# Side-chain replacements in a nanobody against a cytochrome c oxidase subunit

The target is a eukaryotic subunit of cytochrome c oxidase, the terminal enzyme of the respiratory chain.

Target sequence: MTVKLETAPRDRRVPTQNQAKACYMYYNSWHQCKYDFSEDEPQCKKLNTWAHAMCPDEWFERWEAQREAGTYAGPVPGEKEGGH

Starting nanobody: QVQLVESGGGSVQAGGSLRLSCAASGNVSRIEEMGWFRQGPGKEREGVASIYTQLGKTYYTDSVKGRFTISQDNAKNTIYLQMNSLKPEDTAMYFCAGARYVILDEITEKYYAYWGRGTQVTVSS

Predicted complex (target, then binder):
């Protein structure tokens, strides 16, 4: 068994405007997909993978903390449209 | 509270063209992806084309690639399906659909939450 250490910085973690928009959309889509189906749904897993690949870890962690605190500014599944 | 309304269906001879439109109204900010589905006589409904509204990224089922083009006019909250080189096999009820999230690498009915009533396309030989 080889222990893998991930040391190299990834330039993909400094997103352009289009990459940042894609990151935001994949991240929000992942949460909506999980709400509609489950974490095990293949499309939801794919969205999680693409969100992690596109989003800086710091953004992902910040948004998850904001969701837990109820302060996330983006779409929250079940809000509006009568979803509670 | 999203409404999708299709238009542009009709009858045409094989080799002809038609352009479908789908106007979205209501809380359109809920829609991340829009697409076209079709259901032919005696067949199950199948995905045709989809567009990722904020980035303009498109996806097509293999049977329509090169003949159909999906596009959008975000100012009018409308998507279009330009159908060229039509074949009798394209005869179907065409439905506009919207999803609350991005759908990667497929056009699959179960991921779409909002549906129009459909518009009939008939291609005669």
């Amino acid at each position: 068994m080889t222990v893998k250490l991930e040391t190299a910085p990834r330039d993909r973690r400094v997103p352009t405007q289009n990459q940042a928009k894609a990151c935001y959309m994949y991240y929000n889509s992942w949460h909506q997909c999980k709400y509609d189906f489950s974490e095990d749904e293949p499309q939801c897993k794919k969205l999680n993978t693409w969100a992690h690949a596109m989003c800086p870890d710091e953004w992902f962690e910040r948004w998850e903390a904001q969701r837990e605190a109820g302060t996330y500014a983006g779409p929250v599944p079940g809000e509006k449209e009568g979803g509670h | 509270q999203v409404q999708l309304v299709e238009s542009g269906g009709g009858s045409v001879q094989a080799g002809g063209s038609l352009r479908l439109s789908c106007a979205a109204s209501g809380n359109v900010s809920r829609i991340e992806e829009m697409g076209w589905f079709r259901q032919g006589p005696g067949k199950e409904r199948e995905g045709v084309a989809s567009i990722y509204t904020q980035l303009g990224k498109t996806y097509y089922t293999d049977s329509v690639k090169g003949r159909f083009t999906i596009s959008q006019d975000n100012a009018k909250n409308t998507i279009y399906l330009q159908m060229n080189s039509l074949k009798p096999e394209d005869t179907a009820m065409y439905f506009c659909a919207g999803a609350r999230y991005v759908i990667l690498d497929e056009i699959t009915e179960k991921y779409y939450a909002y549906w129009g009533r459909g518009t009939q396309v008939t291609v005669s030989s």

The site is mostly helical, with hydrophobic target residues such as Met25, Tyr26, Phe37, Leu47 and Trp50 among charged ones such as Asp36 and Lys46. Target loops contribute Glu41 and Glu81. Numbering is sequential along each chain and follows no antibody scheme. All structures and binding effects here are computed, not measured.

Each variant is built on and compared with the incumbent, the best design so far.

## 1. Y111V

Tyr111 in the binder's CDR3 lies against target Phe37, Glu41 and Gln43, and hydrogen-bonds to Glu41. With valine, predicted affinity decreases, so the starting design stays. No reliable pose emerges, but valine probably lacks the ring's reach and cannot supply its hydrogen bond.

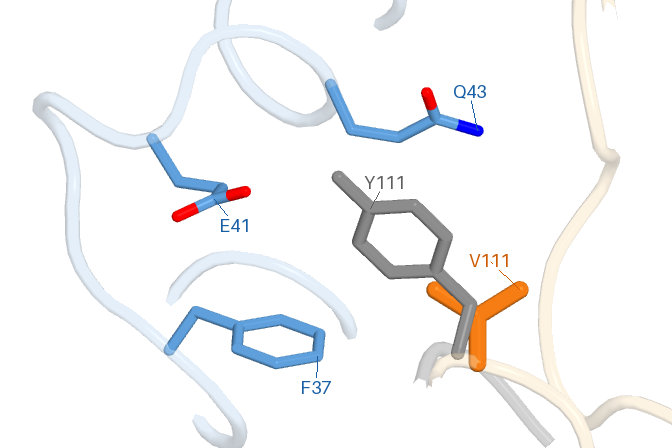
Y111V, with the old side chain in gray, the new in orange, and target Phe37, Glu41 and Gln43 in blue. Dashes in these pictures mark polar contacts in a single prediction; some don't hold up in repeat predictions, and the text doesn't count them.

## 2. V102L

CDR3 Val102 touches target Tyr26 and makes a backbone hydrogen bond to target Ser29. This variant ranks higher and becomes the incumbent. Leucine keeps both contacts and adds target Met25, while binder Asp105 gains target Trp50. The longer side chain likely covers more hydrophobic surface.

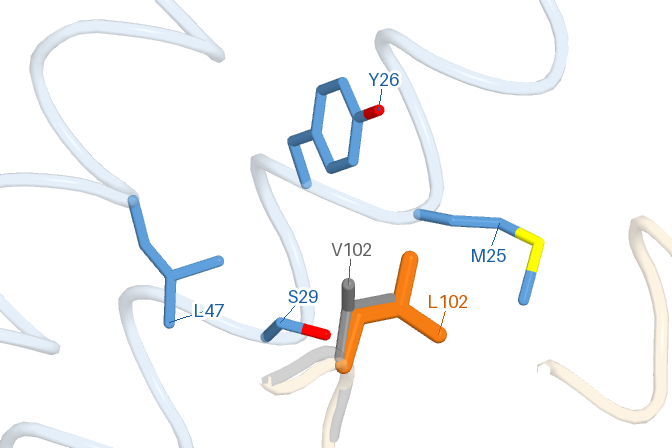
V102L beside target Met25, Tyr26, Ser29 and Leu47.

## 3. Y101R and E106L

In CDR3, Tyr101 meets target Ser29, Gln32, Cys33 and Asp36, while Glu106 grazes target Gln43. The pair is expected to reduce affinity greatly and is dropped. The pose is uncertain. Arginine may put charge in a poor environment, but neither replacement is tested alone.

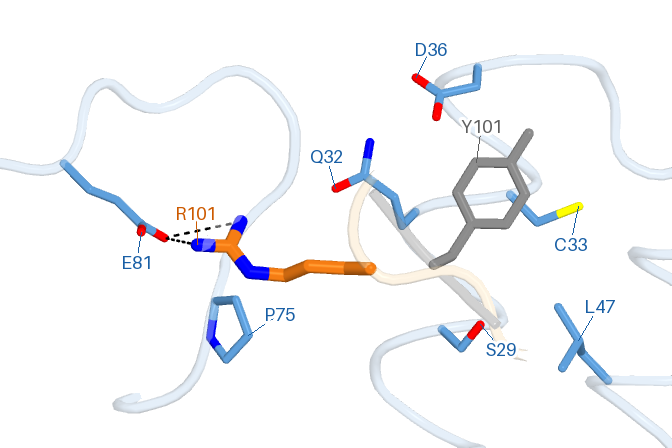
Y101R with target residues including Ser29, Gln32, Cys33 and Asp36.

## 4. L104T

CDR3 Leu104 nestles among target Tyr26, Lys46, Leu47 and Trp50. Predicted affinity decreases sharply, and leucine stays. There is no dependable pose, though a shorter, polar side chain would plausibly leave this hydrophobic pocket underfilled.

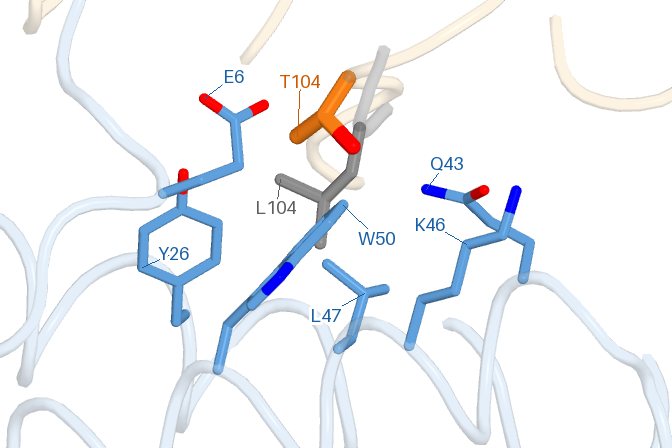
L104T amid target Tyr26, Gln43, Lys46, Leu47 and Trp50.

## 5. L102R

CDR3 Leu102 rests on target Met25 and Tyr26, with a backbone hydrogen bond to target Ser29. Arginine ranks far lower and is discarded. The complex cannot be modelled reliably; burying a charge against hydrophobic residues is the likely cost.

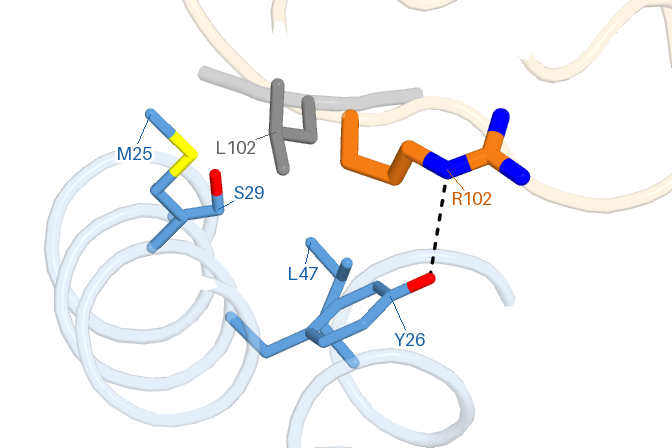
L102R near target Met25, Tyr26, Ser29 and Leu47.

## 6. E32K and D105E

CDR1 Glu32 only brushes target Met25. CDR3 Asp105 forms a salt bridge with target Lys46 and touches target Trp50. Predicted affinity increases, and both replacements are carried forward.

Binder Lys32 now lies against Met25, and binder Glu105 retains the old contacts while also packing against Lys46. Longer side chains may make closer contact at both sites, although their contributions cannot be separated.

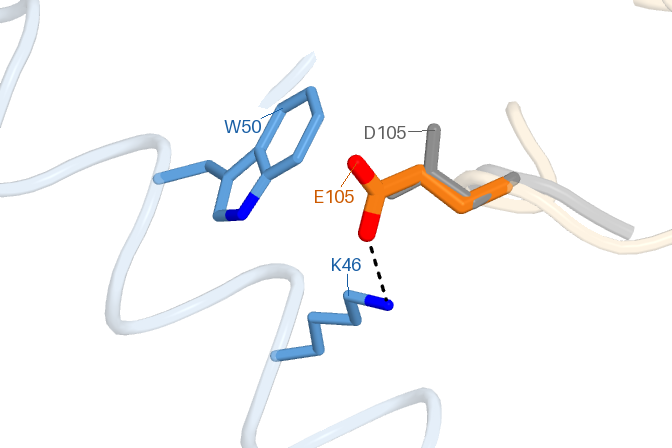
D105E with target Lys46 and Trp50.

## 7. Y101N

CDR3 Tyr101 contacts target Ser29, Gln32 and Cys33. Asparagine ranks about level, leaving the incumbent in place.

It touches Gln32 and Cys33 and hydrogen-bonds to the Cys33 backbone. Binder Leu102 gains packing with target Ser29, but binder Lys32, Leu104 and Lys110 lose target Met25, Tyr26 and Phe37, respectively. Gains and losses may cancel.

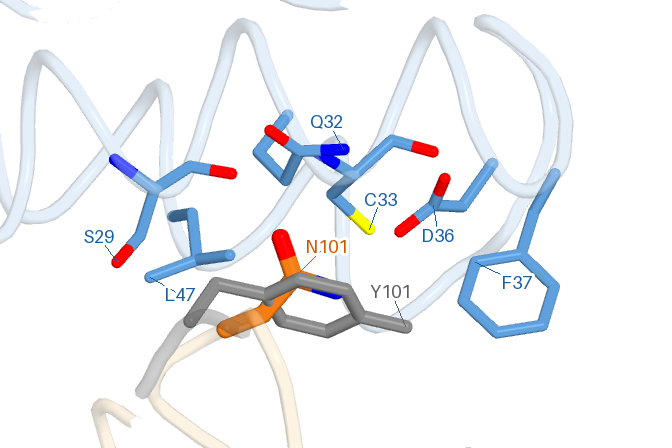
Y101N alongside target Ser29, Gln32, Cys33 and their neighbours.

## 8. L55D and L104F

CDR2 Leu55 touches target Lys21 and Met25. CDR3 Leu104 occupies the pocket of target Tyr26, Lys46, Leu47 and Trp50, with a backbone hydrogen bond to target Gln43. The variant ranks far lower and is set aside. No trustworthy pose results. Phenylalanine may crowd the pocket, aspartate may sacrifice hydrophobic contact, or both.

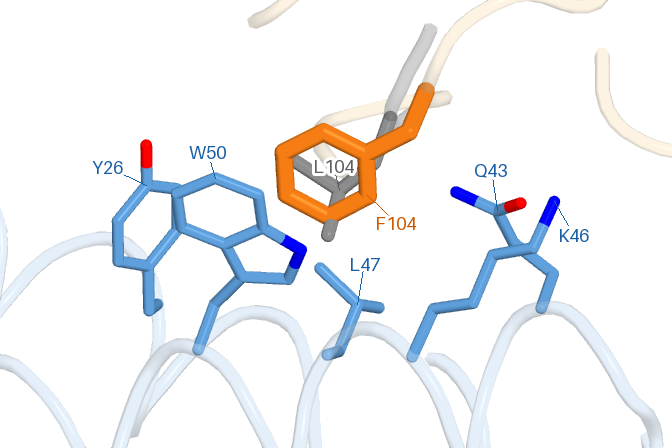
L104F among target Tyr26, Gln43, Lys46, Leu47 and Trp50.

## 9. I103P

CDR3 Ile103 leans on target Gln43. Proline is expected to reduce affinity substantially, so isoleucine remains. The new contacts are unclear, but proline's constrained backbone could distort the stretch that positions binder Leu102 and Leu104.

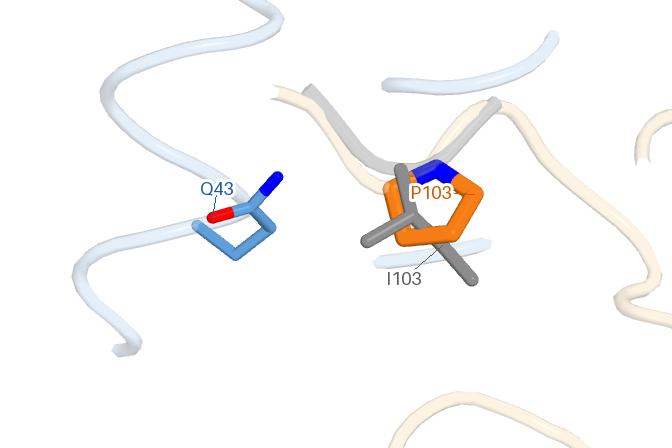
I103P next to target Gln43.

## 10. N27G

CDR1 Asn27 touches and hydrogen-bonds to target Glu81. Predicted affinity is essentially unchanged, and the incumbent stands. Glycine makes no persistent target contact, suggesting that this loop interaction contributes little.

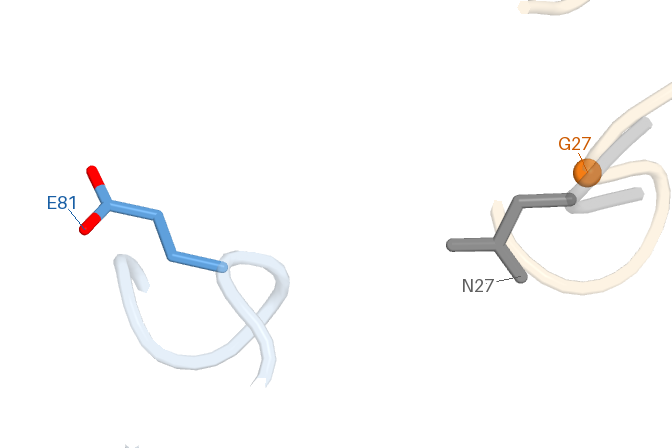
N27G with target Glu81.

## 11. Y101F

CDR3 Tyr101 sits against target Ser29, Gln32 and Cys33, and this replacement removes only its hydroxyl. Predicted affinity increases greatly, giving a new incumbent.

Phenylalanine keeps those contacts and adds target Phe37 and Leu47, while binder Leu102 gains packing with target Ser29. A wholly nonpolar ring probably settles better into this hydrophobic patch, an advantage that polar asparagine would not share.

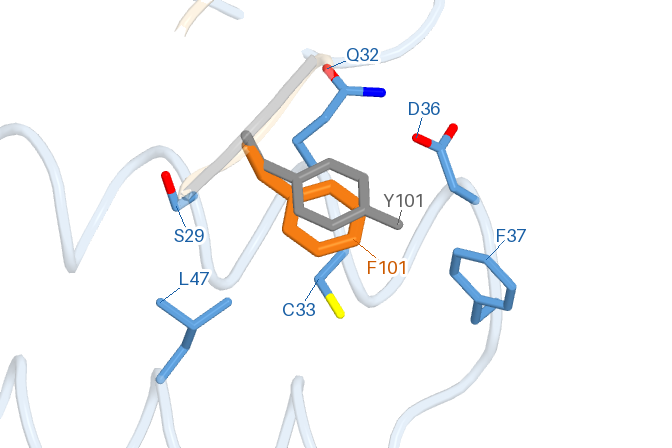
Y101F with target Ser29, Gln32, Cys33, Asp36, Phe37 and Leu47.

## 12. R100H

CDR3 Arg100 lies along target Gln32 and forms a salt bridge with target Asp36. Histidine ranks about the same and is not adopted. It keeps Gln32 and hydrogen-bonds to Asp36, while binder Arg30 gains contact with target Glu81. A hydrogen bond apparently can stand in for the salt bridge.

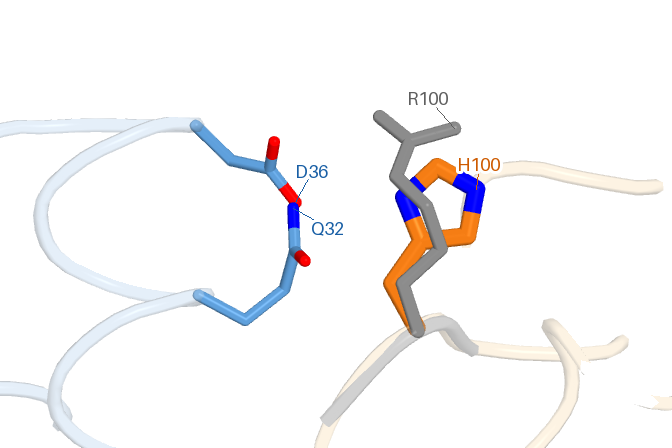
R100H beside target Gln32 and Asp36.

## 13. S29Y

The binder's own Ser29, in CDR1, hydrogen-bonds to target Glu81. With tyrosine, predicted affinity holds steady, and serine is retained. Tyrosine bonds to the Glu81 backbone, seemingly an even exchange.

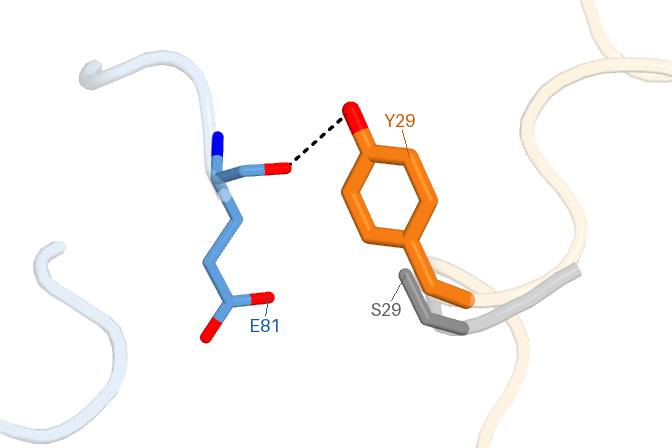
Binder S29Y near target Glu81.

## 14. R100T

CDR3 Arg100 touches target Gln32 and pairs with the charge of target Asp36. Threonine ranks level with the incumbent, which stays. It loses Gln32 but hydrogen-bonds to Asp36. As with histidine, a polar partner for Asp36 appears sufficient.

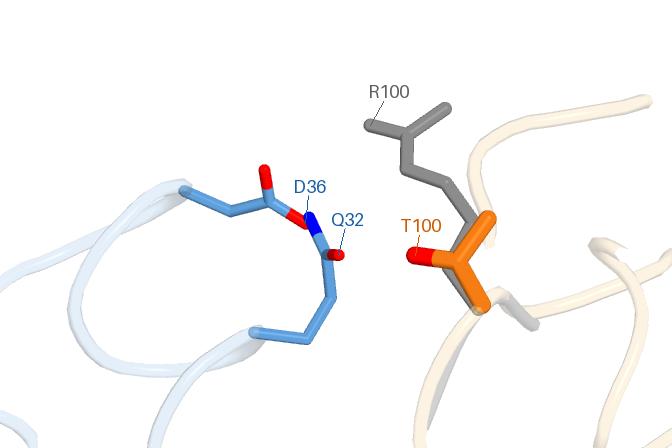
R100T with target Gln32 and Asp36.

## 15. I103R

CDR3 Ile103 contacts target Gln43. Arginine brings a large decrease in predicted affinity and is rejected.

It only skims Gln43. Binder Leu104 loses its backbone hydrogen bond to that residue, and binder Glu105 and Glu106 lose target Trp50 and Gln43, respectively, although binder Arg30 gains target Glu81. Together with the proline result, this suggests that isoleucine helps seat the surrounding loop.

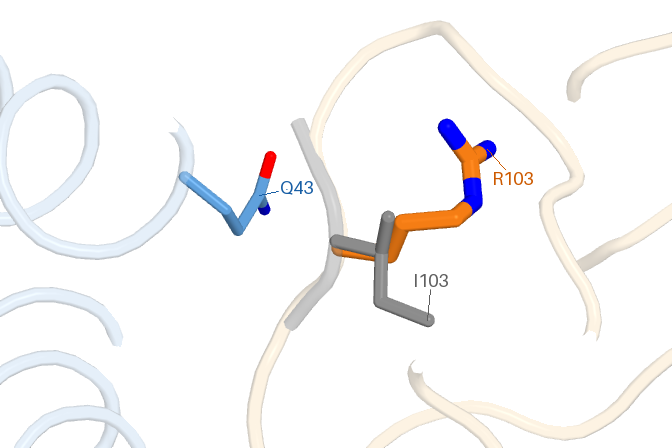
I103R beside target Gln43.

## 16. R30D

CDR1 Arg30 makes only glancing contact with target Lys80 and Glu81. Reversing its charge leaves predicted affinity about the same, and the incumbent is kept. Aspartate has no lasting target contact, consistent with a peripheral position.

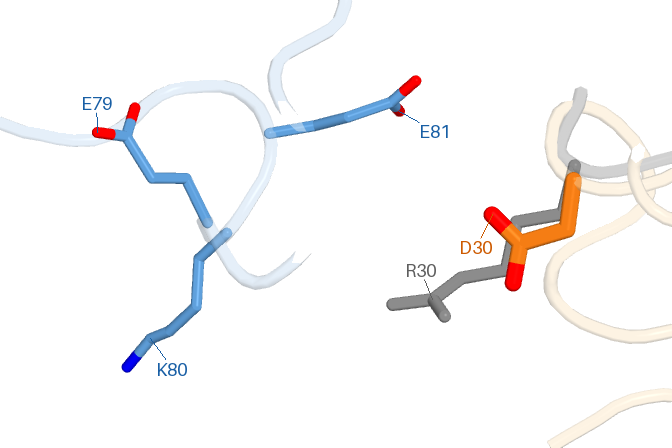
R30D near target Glu79, Lys80 and Glu81.

## 17. K32R and L55I

CDR1 Lys32 touches target Met25, and CDR2 Leu55 covers target Lys21, Ala22 and Met25. The variant ranks much the same and is not carried forward. Arginine leaves Met25 and grazes target Pro75, while isoleucine keeps Lys21 and Met25. This edge seems to tolerate the conservative pair.

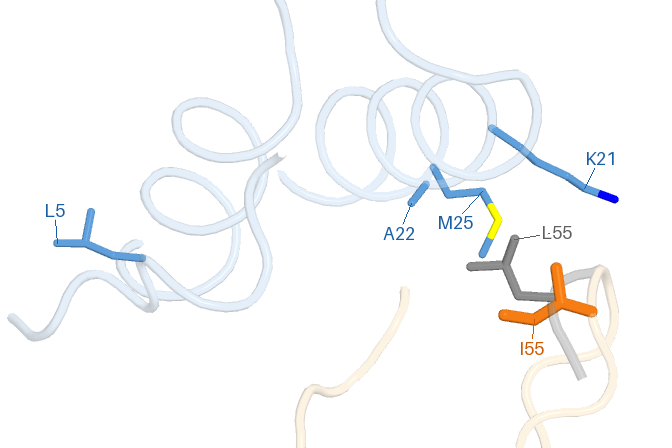
L55I with target Leu5, Lys21, Ala22 and Met25.

## 18. K57L and L104W

CDR2 Lys57 has no consistent target contact. CDR3 Leu104 sits among target Tyr26, Lys46, Leu47 and Trp50, with a backbone hydrogen bond to target Gln43. Predicted affinity decreases steeply, so the incumbent holds.

Both new residues touch target Arg13, and tryptophan retains only Trp50 from the pocket. Binder Lys32, Gln54 and Leu55 lose contacts, while binder Arg30, Tyr52 and Phe101 gain others. Tryptophan may be too bulky and shift the binder, but its effect is not isolated from K57L.

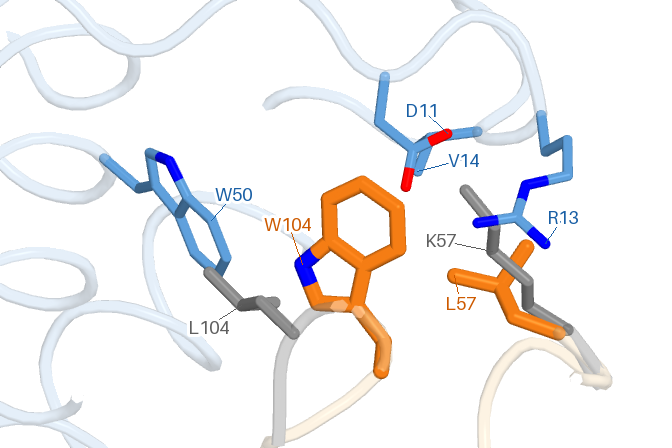
L104W and K57L, with the old binder laid onto the new pose, near target Asp11, Arg13, Val14 and Trp50.

## The resulting design

The best design is variant 11, which combines E32K, Y101F, V102L and D105E. It ranks far higher than the start, and its interface is predicted with confidence.

Final sequence: QVQLVESGGGSVQAGGSLRLSCAASGNVSRIKEMGWFRQGPGKEREGVASIYTQLGKTYYTDSVKGRFTISQDNAKNTIYLQMNSLKPEDTAMYFCAGARFLILEEITEKYYAYWGRGTQVTVSS

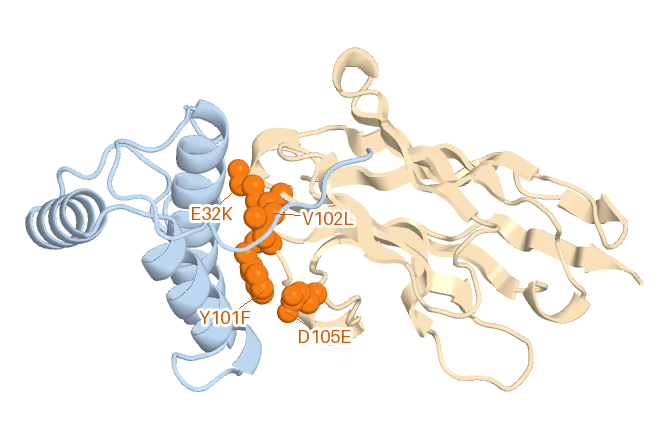
The final complex, with the target pale blue, the binder pale orange, and side chains that differ from the start as orange spheres.

## What this target wants from a binder

The predictions favor a hydrophobic CDR3 core at binder positions 101 to 104. Phenylalanine at 101 reaches target Phe37 and Leu47, and leucine at 102 spans target Met25 and Tyr26. Isoleucine at 103 appears to support the loop, while leucine at 104 fits the pocket beside target Trp50.

Around that core, they favor tyrosine over valine at binder position 111, and the binder pair Lys32 and Glu105, facing target Met25 and Lys46. Binder position 100 accepts several hydrogen-bonding partners for target Asp36, and the replacements tried at CDR1 positions 27, 29 and 30 matter little.

The predictions argue against arginine at binder position 102 or 103, proline at 103 and threonine at 104. Arginine at 101 and aromatic rings at 104 also look unfavorable, though that evidence comes only from paired replacements.